Scientist: The target is toxin YhaV from Escherichia coli O6:H1: MDFPQRVNGWALYAHPCFQETYDALVAEVEALKGKDPENYQRKAATKLLAVVHKVIEEHITVNPSSPAFRHGKSLGSGKNKDWSRVKFGAGRYRLFFRYSEKEKVIILGWMNDENTLRTYGKKTDAYTVFSKMLKRGHPPADWESLTQETEESH

The starting nanobody, numbered sequentially, is: QLQLVESGGGLVQAGGSMRLSCAASGSSVSGLFGWHRQAPGKQRELVAAISSRGTIYDDSVKGRFTISRDNTKNTVYLQMNSLKVEDTAVYYCARLQRGLSGDGNYWGQGTQVTVSS

Co-folded model of the target and the binder:
Amino acid sequence: MDFPQRVNGWALYAHPCFQETYDALVAEVEALKGKDPENYQRKAATKLLAVVHKVIEEHITVNPSSPAFRHGKSLGSGKNKDWSRVKFGAGRYRLFFRYSEKEKVIILGWMNDENTLRTYGKKTDAYTVFSKMLKRGHPPADWESLTQETEESH
Amino acid sequence: QLQLVESGGGLVQAGGSMRLSCAASGSSVSGLFGWHRQAPGKQRELVAAISSRGTIYDDSVKGRFTISRDNTKNTVYLQMNSLKVEDTAVYYCARLQRGLSGDGNYWGQGTQVTVSS
């Protein structure tokens, strides 16, 4: 998937924090395809990439304001409440995003992957990791800074 | 519209070195890019990829090939050292992506690399 792209009437952007994880997954799938073009579609990375695309196309961009994407207090309170997330992969993965109904813009902020376990430990959940990222400002928690960094990366 | 133009290929002796260039226009090289190769009668295979997270190499080229980029020249490079006869192939630069409608990679036209013994 190339960013930015219009999907279901939304301008869909990827913040660099999401782009890093997404690109690593794409590169892994391309390597698997080169090694075994007949069977790479059965591999976990390929299936994960397919689910990520399905989640974006069939869930996030269909109705980003859905109450199903609210995290309650899992990222703490305050300005982090404005982040939405979708759970997938039997609850192993979360994709965090923000949107503006007025601008018809969706910004994909981050998702966890296998690299998350290597960096933060095997027992660290995605909410804990993303909370720390927001505290450090990568991605920025506020809409204006998030939009600016995302536009600059494209 | 993204366009990719490879250059730098040619004939080289085994053990030699060569640098391939991929000039991009219509988009920056800050995204996910890769070098692929296709030997006669074989499938096109990923050789190396570069992203914001780092680089990936096929096992057959690790330690011999280096992918890099120069954002000022909007160019992606493949430095190939210690070349072997089995490295003989057409080398393609690609913008790597997975489109919602399938394989959405953008390809250059390729450059021939021939390694003679």
């Amino acid at each position: 998937m190339d960013f930015p792209q219009r999907v279901n009437g939304w301008a869909l952007y990827a913040h660099p924090c999401f782009q890093e994880t997404y690109d690593a997954l794409v590169a892994e799938v391309e390597a698997l395809k080169g090694k075994d073009p007949e069977n790479y579609q059965r591999k976990a990375a390929t299936k994960l990439l397919a689910v990520v695309h399905k989640v974006i196309e069939e869930h996030i961009t269909v109705n980003p304001s859905s109450p199903a994407f609210r995290h309650g207090k899992s990222l703490g309170s305050g300005k982090n409440k404005d982040w939405s997330r979708v759970k997938f992969g039997a609850g192993r993965y979360r994709l965090f995003f923000r949107y503006s109904e007025k601008e018809k813009v969706i910004i994909l902020g981050w998702m966890n992957d296998e690299n998350t376990l290597r960096t933060y430990g095997k027992k660290t959940d995605a909410y804990t990791v993303f909370s720390k990222m927001l505290k450090r400002g990568h991605p920025p928690a506020d809409w204006e800074s998030l939009t600016q960094e995302t536009e600059e990366s494209h | 519209q993204l366009q990719l133009v490879e250059s730098g290929g040619g004939l080289v002796q085994a053990g030699g070195s060569m640098r391939l260039s991929c000039a991009a226009s219509g988009s920056s090289v800050s995204g996910l890019f890769g070098w692929h190769r296709q030997a006669p009668g074989k499938q096109r295979e990923l050789v190396a990829a570069i992203s914001s997270r780092g680089t990936i190499y096929d096992d057959s080229v690790k330690g011999r090939f280096t992918i890099s980029r120069d954002n000022t020249k909007n160019t992606v490079y493949l430095q190939m050292n210690s070349l072997k006869v089995e490295d003989t192939a057409v080398y393609y630069c690609a913008r790597l992506q997975r489109g919602l409608s399938g394989d959405g990679n953008y390809w250059g036209q390729g450059t021939q690399v021939t390694v003679s013994s």

Colleague: However plausible, the structures and binding effects here are all predictions, not measurements.

Scientist: Binder Arg98 forms a salt bridge with target Glu30 but sits near the target's positive Lys33. Following R98Y, how does binding compare with the start?

Colleague: It is predicted to be comparable, so Arg98 stays. Tyrosine keeps a backbone hydrogen bond to target Met1 and lies against Val26, Val29 and Leu49. Hydrophobic contact may offset the lost salt bridge.

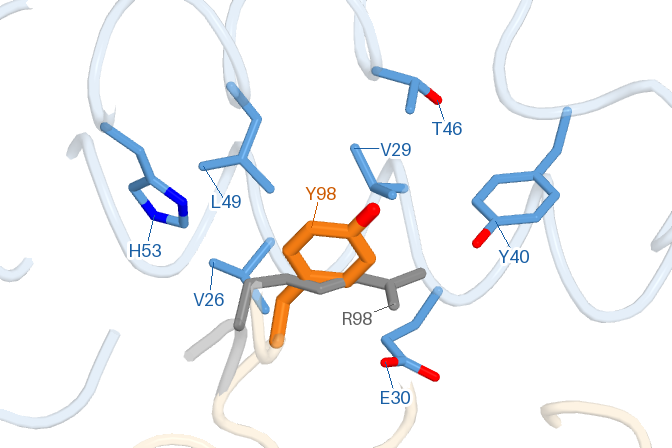
R98Y near target Val26, Glu30 and Leu49, with the old side chain gray, the new one orange and target residues blue. Dashes in these pictures mark polar contacts in a single prediction; only those that persist from model to model count as bonds in the text.

Scientist: Binder Ile56 rests on target Ala27, and binder Gly99 grazes target Met1 and His53. Does it bind better with I56V and G99F?

Colleague: No, it is predicted to be far worse, and both are dropped. The binder cannot be placed reliably, so contacts offer no explanation.

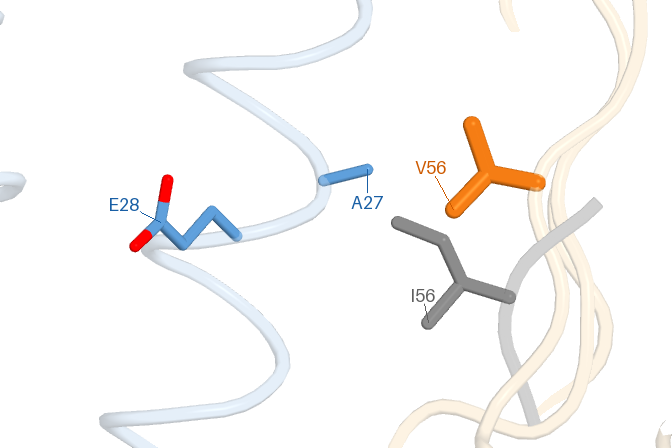
I56V beside target Ala27 and Glu28.

Scientist: Binder Gln97 lies against target Asp2. Is the Q97R variant tighter or looser than the start?

Colleague: Tighter in the predictions, making it the best design so far. Arginine keeps that contact and adds a salt bridge to Asp2, which probably explains the gain.

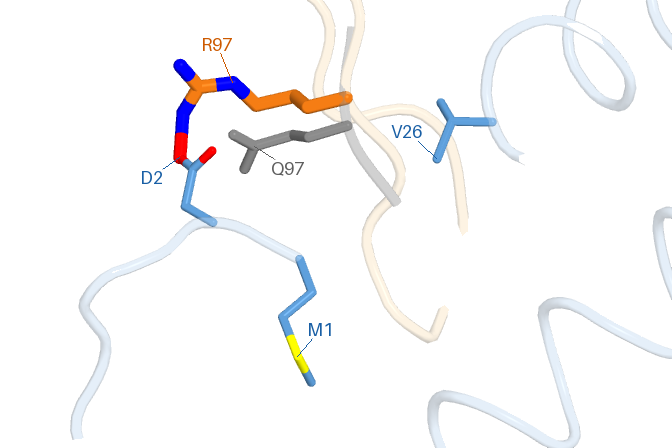
Q97R beside target Met1 and Asp2.

Scientist: Binder Gly31 skims target Asp23, while binder Arg98 now hydrogen-bonds to target Tyr40, still near Lys33. Does adding G31K and R98Y make a better binder?

Colleague: Yes, predicted binding improves, and both carry forward. Binder Lys31 only brushes target Phe3, while binder Tyr98 meets target Val29, Leu49 and His53. Relieving charge repulsion may help, but R98Y alone is neutral in the starting design, so neither mutation gets sole credit.

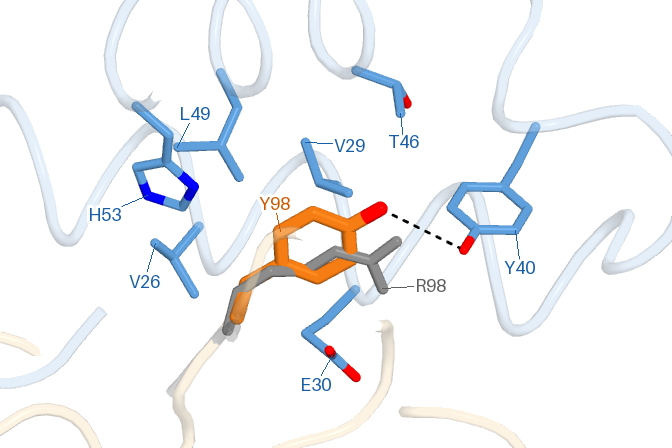
R98Y among target Val29, Tyr40, Leu49 and His53.

Scientist: Binder Arg95 and Arg97 both pair with target Asp2, and binder Gly99 has no stable partner. Before I order R95H, R97D and G99H together, do they hurt binding?

Colleague: Yes, predicted binding suffers, so none is kept. Both salt bridges vanish, although binder Lys31 gains one to target Asp2. Binder Asp97 contacts target Met1, and binder His99 finds no lasting contact. Losing positive charge beside an aspartate is a plausible cause.

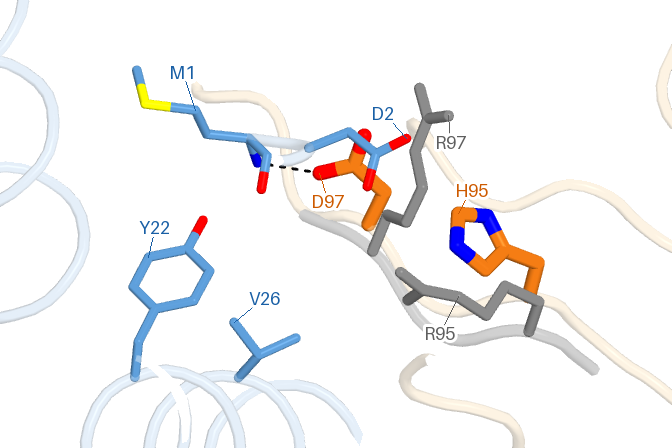
R97D and R95H near target Met1 and Asp2.

Scientist: Binder Arg53 touches target Glu20, Ala24 and Asn115 and pairs with Asp113. How does R53Y compare with the best design so far?

Colleague: Computed binding is comparable, so arginine stays. Tyrosine hydrogen-bonds to the backbone of target Pro16 and rests against Pro16, Gln19 and Glu20, apparently an even trade.

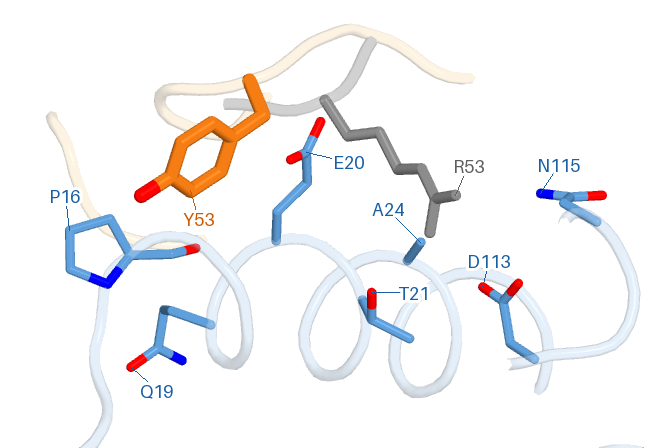
R53Y near target Pro16, Glu20 and Asp113.

Scientist: In the binder, Ser30 has no regular partner, Ile56 now just reaches target Ala27, and Arg97 pairs with target Asp2. Is binding better with S30N, I56Y and R97Q?

Colleague: Yes, it is predicted to be better, and all three carry forward. Binder Tyr56 covers target Ala24 and Ala27 and hydrogen-bonds to the Ala24 backbone. Binder Asn30 has no steady contact, and Gln97 gives up the salt bridge. Small alanines may leave room for the ring, though its contribution is not isolated.

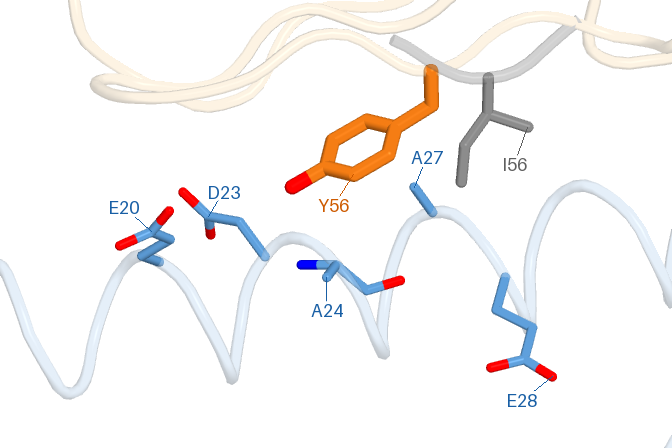
I56Y beside target Ala24 and Ala27.

Scientist: Binder Gly99 makes only glancing contact with target Met1 and His53. Is the G99I variant tighter or looser than the best design so far?

Colleague: Tighter, as modelled, so it is kept. Isoleucine makes no persistent target contact. Elsewhere, binder His36 gains a hydrogen bond to target Glu30, and binder Tyr56 shifts from target Ala24 and Ala27 to Ala31. The effect may be indirect, perhaps through the shape of the CDR3 loop.

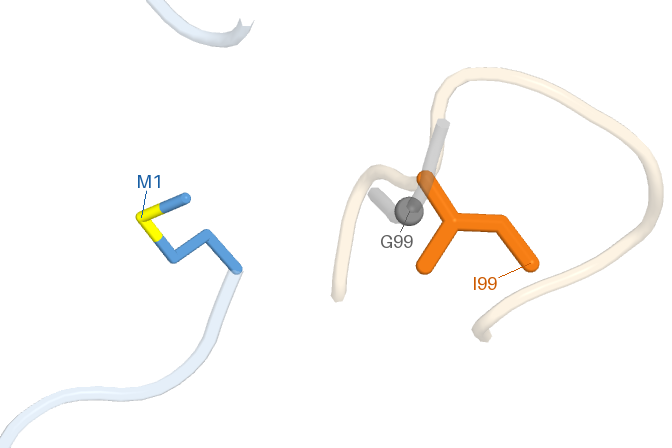
G99I with target Met1.

Scientist: Binder Gln97 now touches target Met1 and hydrogen-bonds to the Asp2 backbone. Is the Q97R version a better binder in this setting?

Colleague: No, they are predicted to be on par, and glutamine stays. Arginine regains the salt bridge to target Asp2 but sacrifices the backbone bond and Met1 contact, which may cancel the benefit.

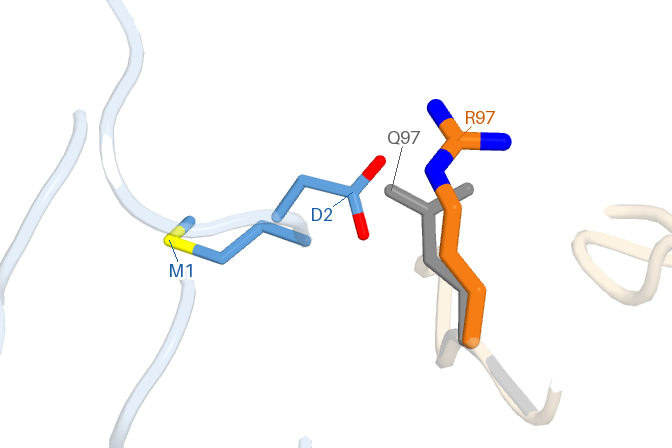
Q97R with target Met1 and Asp2.

Scientist: Binder Gln97 has those same contacts, and binder Tyr98 nestles against target Val26, Val29, Leu49 and His53. Does combining Q97R with Y98R hurt?

Colleague: Yes, predicted binding weakens, and neither is kept. Binder Arg97 pairs with target Asp2. Binder Arg98 bonds to target Tyr40 but loses His53 and sits near positive Lys33, while binder His36 loses target Glu30. Since Q97R alone is neutral here, Y98R is the likely cause.

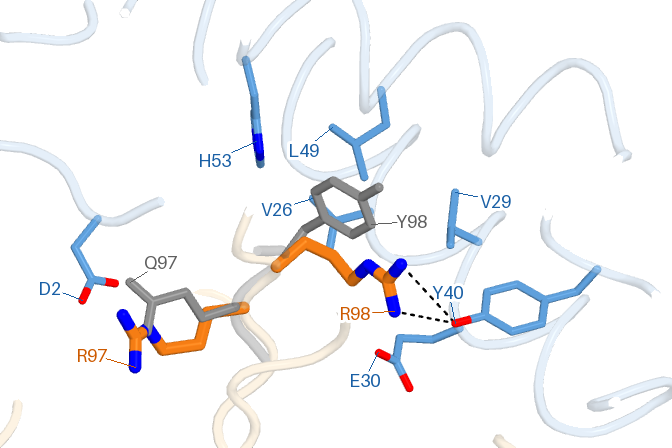
Y98R and Q97R near target Asp2, Tyr40 and His53.

Scientist: Binder Leu96 leans on target Glu30. Following L96V, how does binding compare with the best design so far?

Colleague: It is expected to be comparable, so leucine remains. Valine still reaches Glu30, suggesting that a shorter hydrophobic side chain suffices.

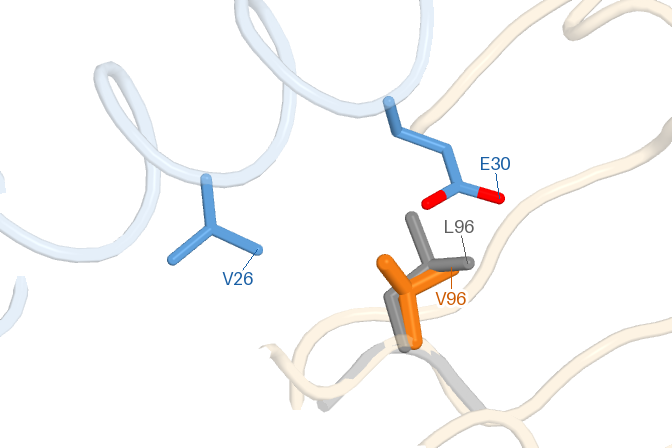
L96V beside target Val26 and Glu30.

Scientist: Binder Leu32 contacts target Asp23 and Val26, binder Arg53 contacts target Glu20, and binder Tyr98 covers the patch around target Leu49. Is binding better with L32G, R53N and Y98T?

Colleague: No, it is predicted to be far worse, and all are discarded. No dependable binding arrangement emerges. Shrinking these side chains together probably removes too much contact surface, but their effects cannot be separated.

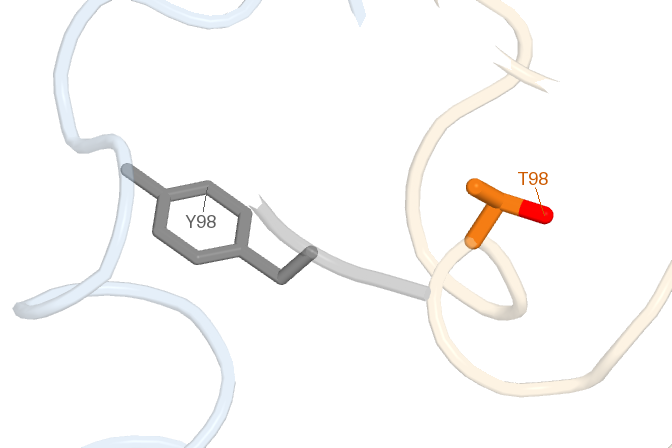
Y98T, with the old binder laid onto the new pose and no target residue close enough to draw.

Scientist: Binder Tyr98 also holds target Met1 backbone to backbone. Is the Y98F variant tighter or looser than the best design so far?

Colleague: Neither; predicted affinity is about the same, and tyrosine stays. Phenylalanine preserves that bond and the ring contacts, adding target Thr46. The hydroxyl therefore seems dispensable.

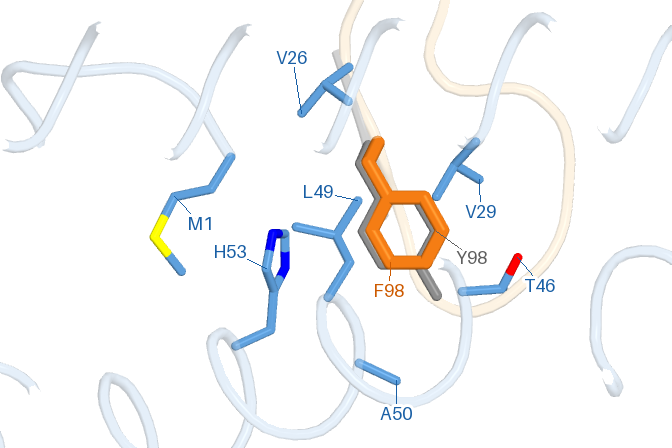
Y98F among target Met1, Val29, Thr46 and Leu49.

Scientist: Binder Ser28, in CDR1, has no consistent target contact. Is the S28I version a better binder?

Colleague: No, it is predicted to be poorer, so serine stays. Isoleucine has no partner either, so direct contacts do not explain this. Binder Lys31 loses a hydrogen bond to the target Phe3 backbone, which may reflect a disturbed loop.

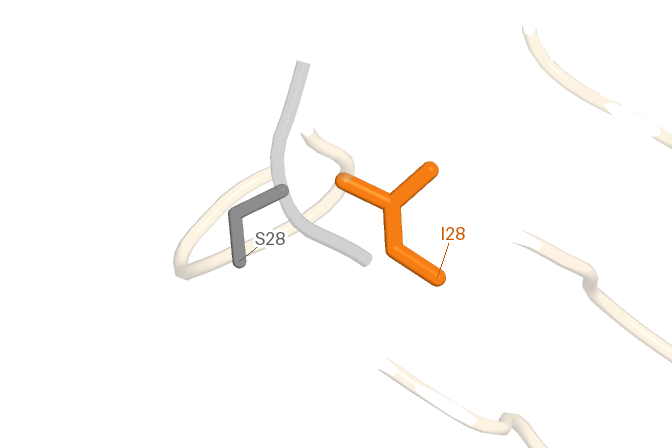
S28I, with no target residue close enough to draw.

Scientist: In the best design so far, Lys31 has that bond, and Leu100 sits against target Ala50, His53 and Lys54. Before I order K31L with L100F, does the pair hurt?

Colleague: Yes, predicted binding suffers greatly, and both are rejected. Binder Leu31 loses the hydrogen bond, binder Phe100 loses target Lys54, and neighbouring CDR3 contacts slip. The missing donor, the bulkier ring or both could be responsible.

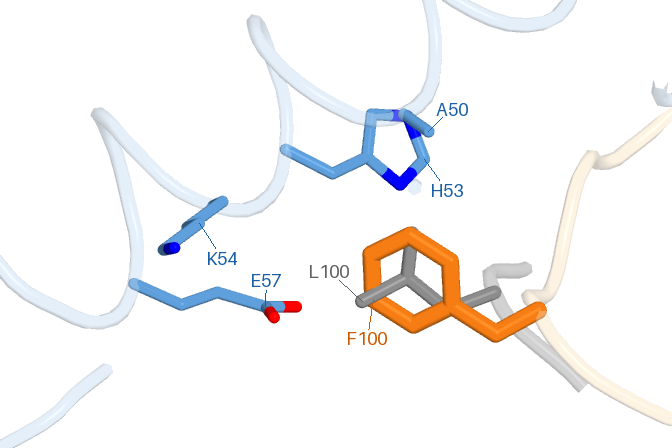
L100F beside target Ala50, His53 and Lys54.

Scientist: With binder Lys31 bonded to target Phe3 and binder Leu96 against target Glu30, how does a variant with K31N and L96N compare?

Colleague: It is predicted to bind far worse, so neither carries forward. Its placement is too uncertain to read contacts. Asparagine may be too short at position 31 or too polar at 96.

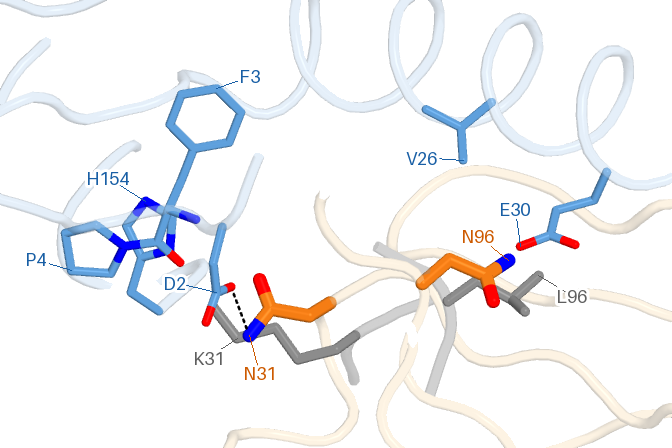
K31N and L96N with target Phe3, Val26 and Glu30.

Scientist: Binder Arg53 rests against target Glu20. Does the nanobody bind better with R53H?

Colleague: No, computed binding is about the same, and arginine remains. Histidine keeps target Glu20, touches Pro16 and hydrogen-bonds to its backbone, much as tyrosine does. This position seems not to need a salt bridge.

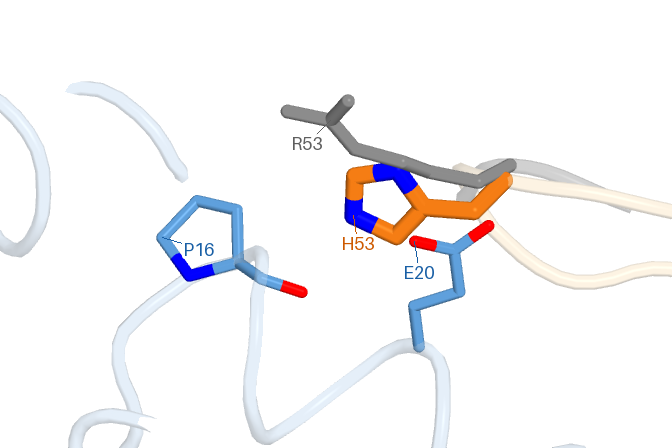
R53H beside target Pro16 and Glu20.

Scientist: Which design is best overall?

Colleague: The one carrying S30N, G31K, I56Y, R98Y and G99I, predicted to bind far better than the start, with a confidently modelled interface: QLQLVESGGGLVQAGGSMRLSCAASGSSVNKLFGWHRQAPGKQRELVAAISSRGTYYDDSVKGRFTISRDNTKNTVYLQMNSLKVEDTAVYYCARLQYILSGDGNYWGQGTQVTVSS

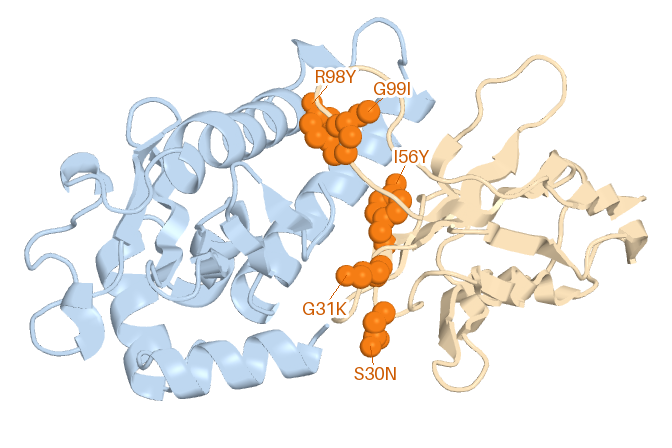
The whole final complex, with the target pale blue, the binder pale orange and side chains that differ from the start as orange spheres.

Scientist: What does this target want from a binder?

Colleague: The predictions favor hydrophobic contact with its helices and polar bonds to its N-terminus. On the helices, that means tyrosine or phenylalanine at binder position 98, against target Val26, Val29, Leu49 and His53, and leucine or valine at binder position 96. Binder Leu32, Tyr56 and Leu100 extend that surface, though none is tested alone, and binder His36 and Asn105 hydrogen-bond to target Glu30.

At the N-terminus, the favored design has binder Lys31 bonding to the target Phe3 backbone and binder Arg95 pairing with target Asp2. In the binder, position 97 takes glutamine or arginine, 53 accepts arginine, tyrosine or histidine, and Ile99 seems to help indirectly.

The predictions argue against isoleucine at 28 and against returning arginine to 98, near target Lys33. With less certainty about individual mutations, they also disfavor combinations that remove positive charge near target Asp2, replace binder Lys31, put a ring at 99 or 100, or shrink several contacting side chains at once.